# A nanobody interface with a HicA family toxin-antitoxin protein

The target is a protein of a HicA family toxin-antitoxin system.

Target sequence: MPMTPKEMVRLLKKNGFIYIKSNNGSHQKYHHPGRNITLSVPMHAKELKKGIERQLLKEAGLKPSQNGGKS

Starting nanobody, numbered sequentially along its chain: QVQLQESGGGLVQPGGSLRLSCAASGRTEGVEFESWFRQAPGKEREFVATALVSRGRTFYADSVQGRFTVSRDNAKNTVYLQMNSLKPEDTAVYYCAIEKEVGRDEHYEYWGQGTQVTVSS

Structure prediction before any mutation:
């Protein structure tokens, strides 16, 4: 089940991304200075669409568990 | 109001395994993330792994994917980090951290004191 934008933001911050700006409140931009990567997180939905979530995780270098049980 | 205590660190050979524990006490309701970080001498603290509790999902840094696993024992209120195929590059102080949300938009972050993991022949 896809995470919320808020949960994604917290996860990005754990992985070293920092907030830089918001575009009229619809998207927030996050930057990783060491890797020089900027990501845009859509903030308007309750849950991220699966494709967007997957792309953000991939670009952030985060690997979801494929067969992990619930914690 | 939450206290975290890590244990299970030690000296291990390359290729070996360790299981770290993070025992939580205090007011632990509302936990959203249970995370592990590490810090090697002279380096900045880096993310290792996290469990997103509400979703039952876990996430790992590229450097540990496939070697480390986060799990939980709900009865003991304890989070584990199973570390397999250890490398000298994994040498660091490992910290557990919990984030919890209380009410609307009140976020709290708690950290343990750390446990040393040394991977050396």
């Amino acid at each position: 089940m896809p995470m919320t934008p808020k949960e994604m933001v917290r996860l990005l911050k754990k992985n070293g991304f920092i907030y830089i700006k918001s575009n009229n409140g619809s998207h927030q931009k996050y930057h990783h200075p060491g890797r020089n990567i900027t990501l845009s997180v859509p903030m308007h939905a309750k849950e991220l669409k699966k494709g967007i979530e997957r792309q953000l995780l991939k670009e952030a270098g985060l690997k979801p568990s494929q067969n992990g049980g619930k914690s | 109001q939450v206290q975290l205590q890590e244990s299970g660190g030690g000296l291990v050979q390359p290729g070996g395994s360790l299981r770290l524990s993070c025992a939580a006490s205090g007011r632990t309701e509302g936990v959203e993330f249970e995370s592990w970080f590490r810090q090697a001498p002279g380096k900045e603290r880096e993310f290792v792994a996290t469990a997103l509790v509400s979703r039952g999902r876990t996430f790992y840094a590229d450097s540990v994917q496939g070697r480390f696993t986060v799990s939980r024992d709900n009865a003991k209120n304890t989070v584990y980090l199973q570390m397999n195929s250890l490398k000298p590059e994994d040498t660091a102080v490992y910290y557990c951290a919990i984030e919890k949300e209380v009410g609307r938009d009140e976020h709290y972050e708690y950290w343990g004191q750390g446990t040393q993991v040394t991977v050396s022949s």

All structures and binding effects here are predictions, not measurements, and may be mistaken.

## Positions along the three CDRs

The first mutant changed R to P at position 104, a CDR3 site with no stable target contact. It was superior by the score and became the working design. Proline made no contact either, but the binder's L52 gained packing against target M3, and its E109 formed a salt bridge with target K14. Proline may have stiffened the loop in a useful shape.

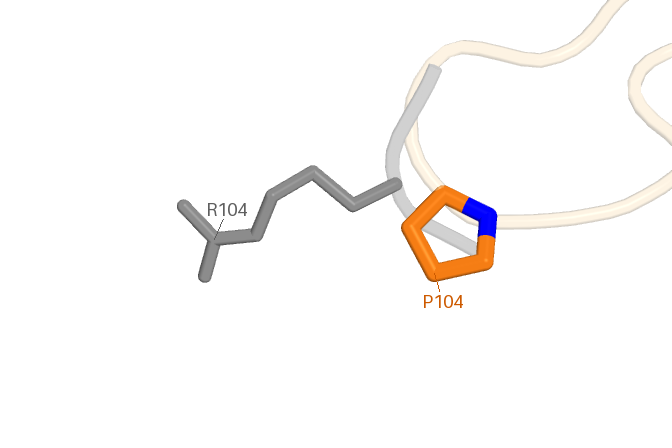
R to P at position 104, with no target residue close enough to draw; close-ups show old side chains in gray, new ones in orange and target residues in blue. Here and below, any dashes link polar atoms that lie close in one sampled model; the discussion ignores those that don't recur across predictions.

In CDR2, R to H at position 55 replaced an arginine that formed salt bridges with target E7 and E47. Predicted binding was weaker. Histidine only lay against target M3, probably being too short and too weakly charged to engage the two acids.

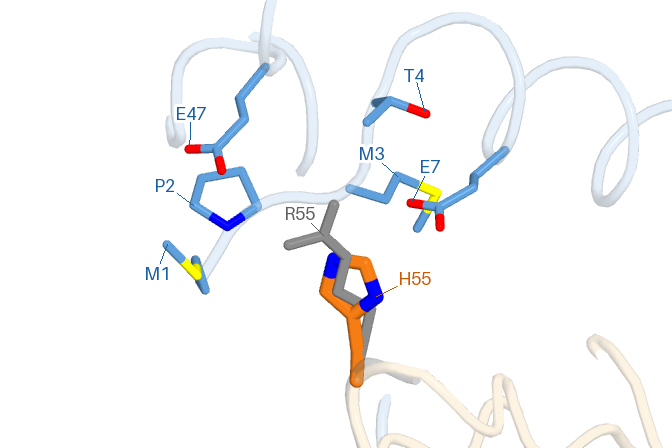
R to H at position 55, with target M1, P2, M3, T4, E7 and E47.

Next door, G to I at position 56 added bulk where glycine had no steady contact. Predicted binding was essentially unchanged, and the working design was retained. Isoleucine found no lasting partner either.

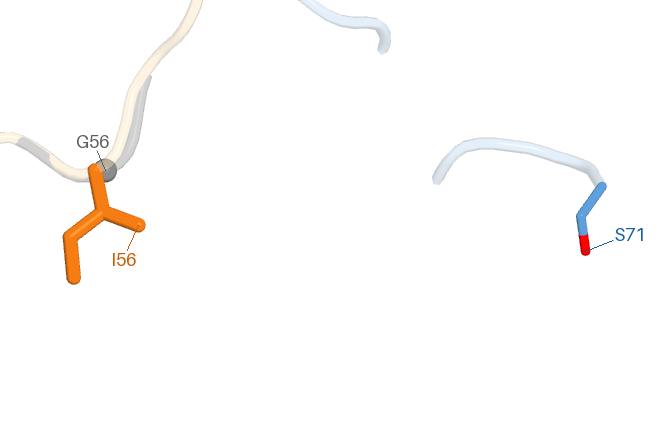
G to I at position 56, with target S71.

Three replacements came next: V to T at position 31 and E to A at position 34 in CDR1, and Y to K at position 108 in CDR3. None of the old residues held a steady contact. This mutant was expected to enhance affinity, and all three were carried into the working design. The new residues also lacked stable contacts, leaving the gain unexplained and no single replacement to credit.

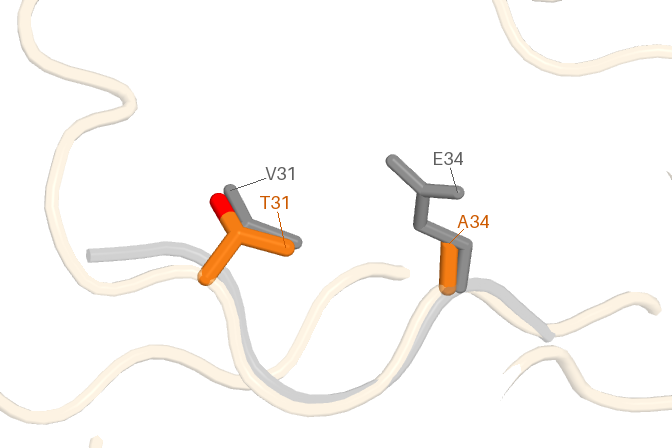
V to T at position 31 and E to A at position 34, with no target residue close enough to draw.

## CDR2 and the target's nonpolar patch

One mutant combined L to F at position 52, G to L at position 56 and F to V at position 59. L52 had rested against target M3 and E7, G56 now grazed target G68 and G69, and F59 had covered target M3, L11, L57 and P64. Predicted binding was far weaker. F52 kept the leucine's partners and position 56 had none, while V59 reached only target L11 and L62. The binder's S54 also lost its hydrogen bond to target E7. Poorer filling of the nonpolar patch was a plausible cause, though not an isolated one.

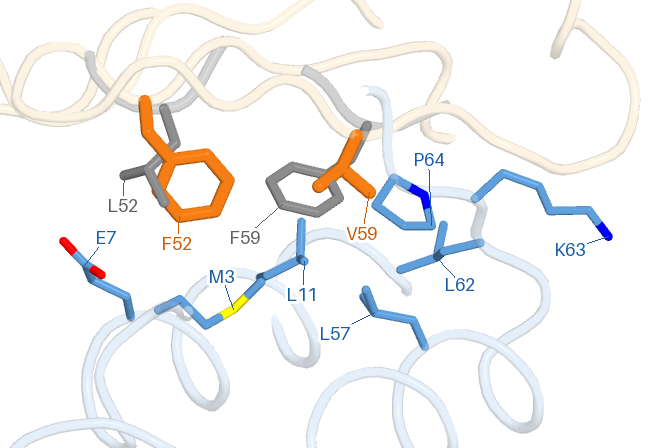
F to V at position 59 and L to F at position 52, with target M3, E7, L11, L57, L62, K63 and P64.

The arginine altered by R to Y at position 57 had hydrogen-bonded to the backbone of target M1 and formed a salt bridge with target E53. The mutant was markedly inferior by the score. Tyrosine kept the hydrogen bond and leaned against M1, so the missing charge pair was the likely cost.

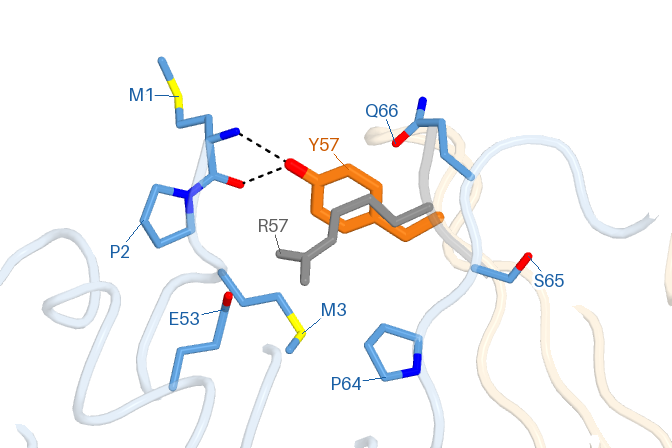
R to Y at position 57, with target M1, P2, M3, E53, P64, S65 and Q66.

## The helix bearing target E7, R10 and K14

In CDR1, F to I at position 33 exchanged a ring that lay against target R10 and K14. This was expected to reduce affinity greatly. The complex could not be modelled reliably, so the new contacts were unknown. A flat ring may suit the long aliphatic stems of those residues better than a branched side chain.

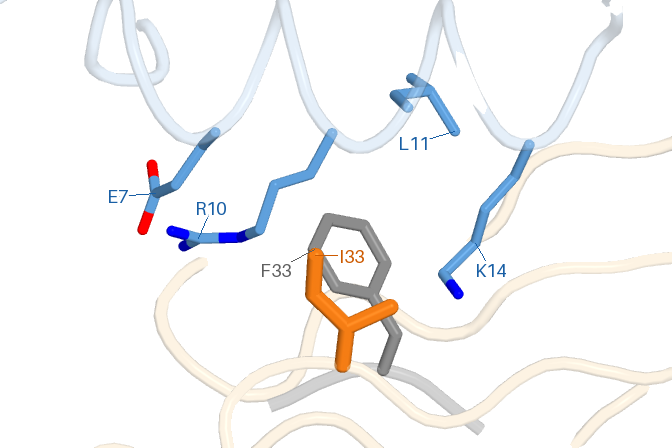
F to I at position 33, with target E7, R10, L11 and K14.

The next mutant carried E to L at position 32, L to Y at position 52 and H to Q at position 107. E32 had formed a salt bridge with target R10, H107 had hydrogen-bonded and packed with that same arginine, and L52 had contacted target M3 and E7. Predicted binding was much weaker, and no dependable arrangement emerged. Disturbing two partners of R10 may have contributed, as may the larger side chain at 52.

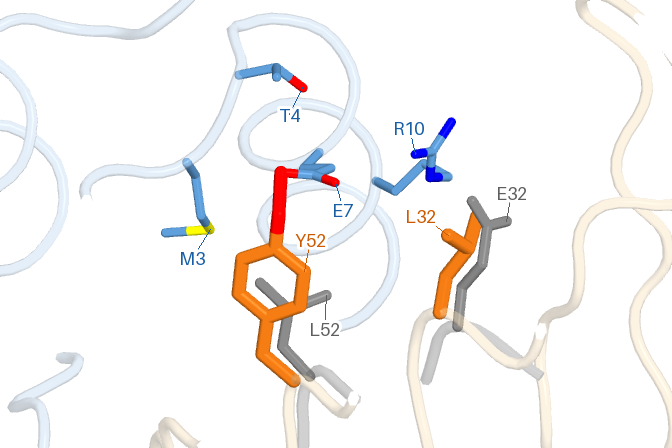
L to Y at position 52 and E to L at position 32, with target M3, T4, E7 and R10.

With R to Y at position 55, the arginine bridging target E7 and E47 was varied again. The result was far inferior by the score. Tyrosine lay against target M1, M3 and E7 and hydrogen-bonded to E7, while the binder's S54 lost its own bond to E7. As with histidine, new packing apparently could not compensate for the salt bridges.

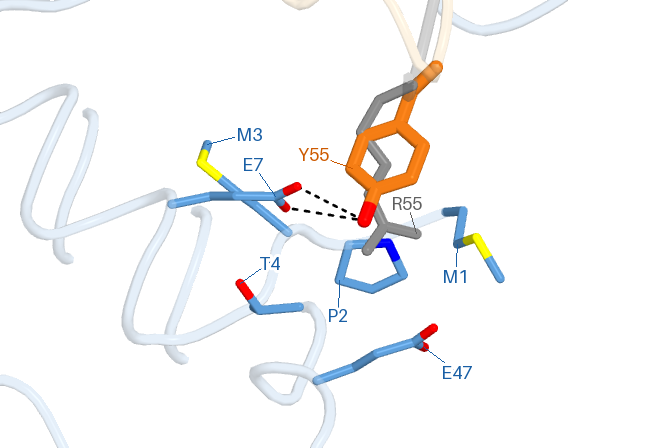
R to Y at position 55, with target M1, P2, M3, T4, E7 and E47.

Another mutant joined E to G at position 32, T to R at position 58 and F to A at position 59. The old residues had supplied, respectively, the salt bridge to target R10, a backbone hydrogen bond with target S65, and cover for the nonpolar patch. A large reduction in affinity was expected. R58 preserved the backbone bond, but G32 had no steady contact and A59 merely brushed target L11, K63 and P64. The binder's S54 and H107 also lost their hydrogen bonds. Both truncations probably mattered, though their shares could not be separated.

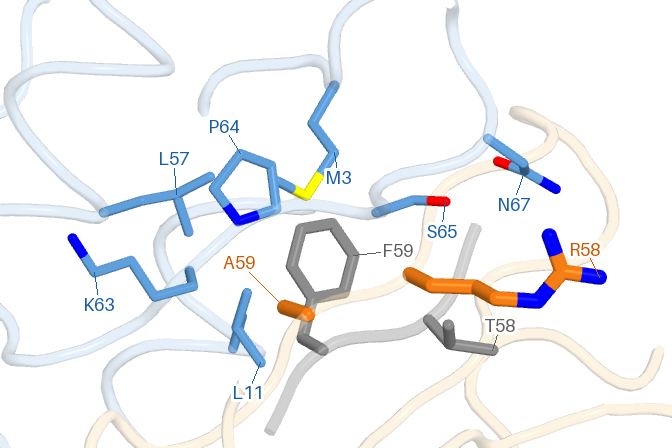
T to R at position 58 and F to A at position 59, with target M3, L11, L57, K63, P64, S65 and N67.

S to P at position 35, S to Q at position 54 and H to R at position 107 were tested together. S35 had lightly touched target K14, while S54 and H107 had hydrogen-bonded to target E7 and R10, respectively. Predicted binding was weaker. P35 settled against K14, Q54 had no steady partner, and R107 brought a positive charge close to R10. Repulsion and the lost hydrogen bonds were plausible causes.

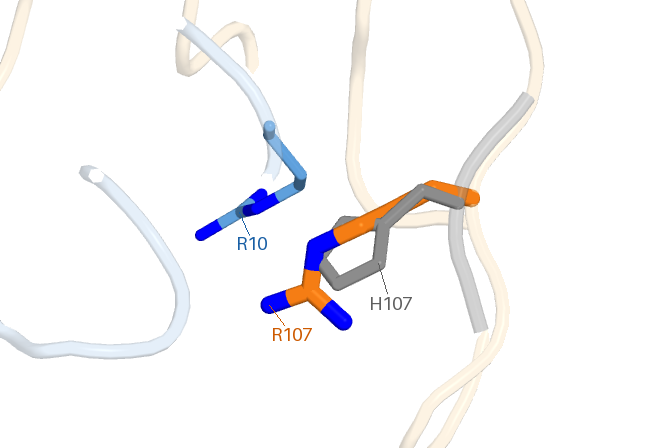
H to R at position 107, with target R10.

The following mutant contained F to Y at position 33, L to N at position 52 and D to Q at position 105. F33 had lain against target R10 and K14, L52 against target M3 and E7, and D105 had formed a salt bridge with target K6. It was greatly inferior by the score, and its placement on the target was too uncertain to interpret. Added polarity at two packing sites, or the lost charge, could have been responsible.

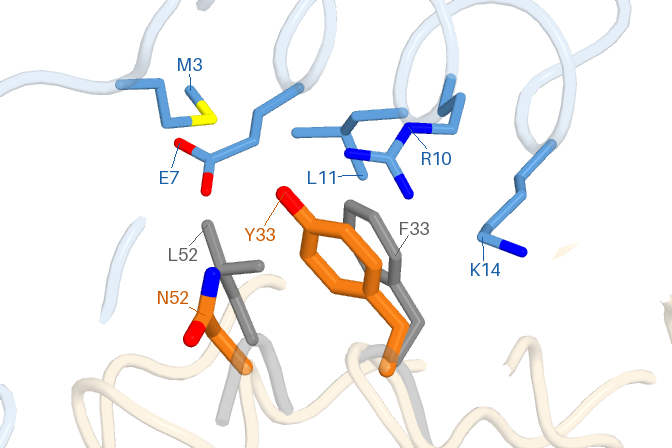
F to Y at position 33 and L to N at position 52, superimposed on the working design's pose, with target M3, E7, R10, L11 and K14.

## Residues around target R10 and K14

G to N at position 56 accompanied H to Y at position 107 and E to D at position 109. G56 had skimmed target G68 and G69, H107 had bonded and packed with target R10, and E109 had formed a salt bridge with target K14. The mutant was comparable by the score and was not adopted. N56 had no steady contact, Y107 kept only the packing, and D109 just reached K14. The lost hydrogen bond and salt bridge therefore seemed dispensable in this combination.

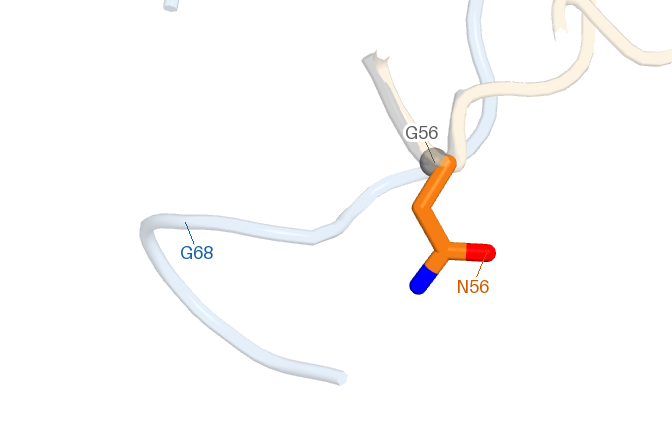
G to N at position 56, with target G68.

Three binder glutamates were then replaced: E to D at position 32, E to K at position 101 and E to I at position 109. E32 and E109 had paired with target R10 and K14, respectively, whereas E101 no longer had a steady contact in the working design. Little change in affinity was expected, and the working design stood. D32 preserved the salt bridge, K101 had no stable partner, and I109 only grazed K14. Either acid apparently served at position 32.

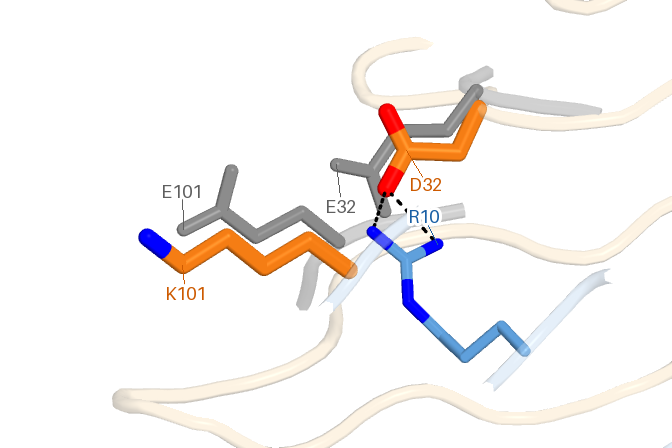
E to D at position 32 and E to K at position 101, with target R10.

A further mutant combined E to Q at position 32, R to Y at position 55 and T to N at position 58. These sites had provided salt bridges to target R10, E7 and E47, and the backbone bond to target S65. Predicted binding was far weaker. N58 kept the backbone bond, Q32 lost steady contact, and Y55 repeated its earlier contacts. Because Y55 alone had caused a large loss, the cost of Q32 remained uncertain.

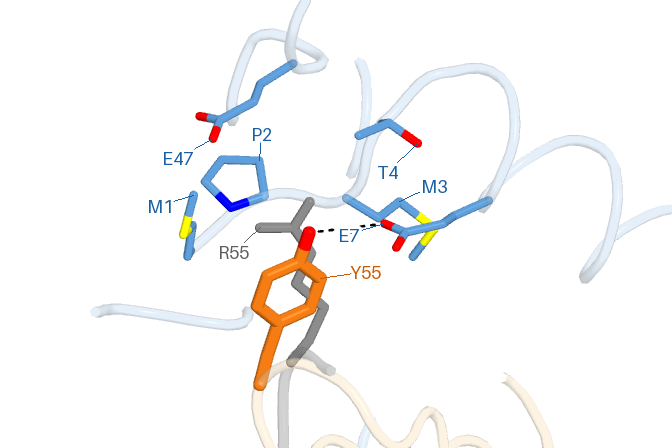
R to Y at position 55, with target M1, P2, M3, T4, E7 and E47.

S to Y at position 35 enlarged a residue that made only slight contact with target K14. The replacement was expected to reduce affinity sharply. Tyrosine pressed against K14, while the binder's F33 lost its packing there, suggesting that the new ring displaced a more useful contact.

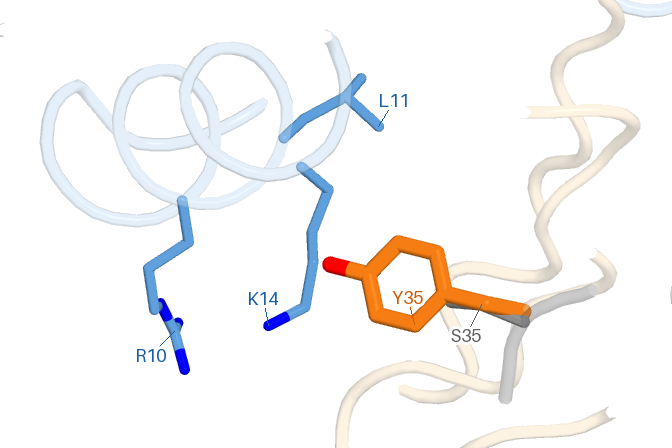
S to Y at position 35, with target R10, L11 and K14.

## What the target wants from a binder

The best design carried P104, T31, A34 and K108. It was far superior to the starting nanobody by the score, and its interface was confidently modelled.

Final sequence: QVQLQESGGGLVQPGGSLRLSCAASGRTEGTEFASWFRQAPGKEREFVATALVSRGRTFYADSVQGRFTVSRDNAKNTVYLQMNSLKPEDTAVYYCAIEKEVGPDEHKEYWGQGTQVTVSS

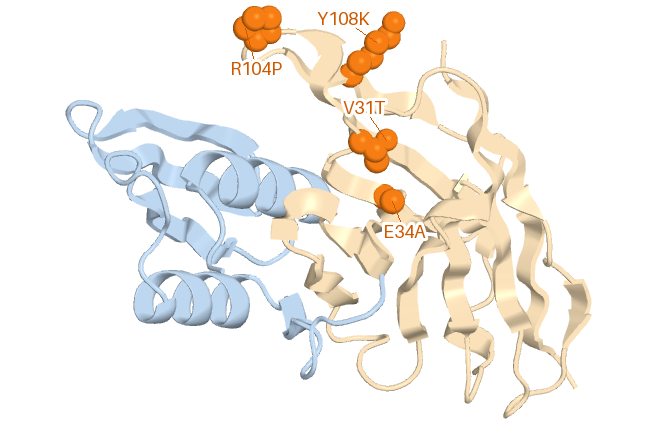
The final complex, with the target in pale blue, the binder in pale orange and side chains that differ from the start as orange spheres.

The predictions favored arginine at binder positions 55 and 57, facing target E7, E47 and E53, and phenylalanine at 33, against target R10 and K14. Single replacements supported each of these. Combined replacements suggested, less firmly, keeping F59 over the nonpolar patch, L52 beside target M3, S54 bonded to target E7, and acids at 32 and 105 opposite target R10 and K6. The binder's F37, F47 and E99 around target K14, and its Y60, D62 and Q65 along target K63, also contributed contacts but were never varied.

The predictions argued against trading salt bridges for rings at binder positions 55 and 57, adding bulk at 35 and, more tentatively, shrinking 59 or placing a positive charge at 107. Positions 56, 101 and 109 appeared tolerant. Predicted gains came from replacements that made no steady target contact and left the main contacting side chains in place.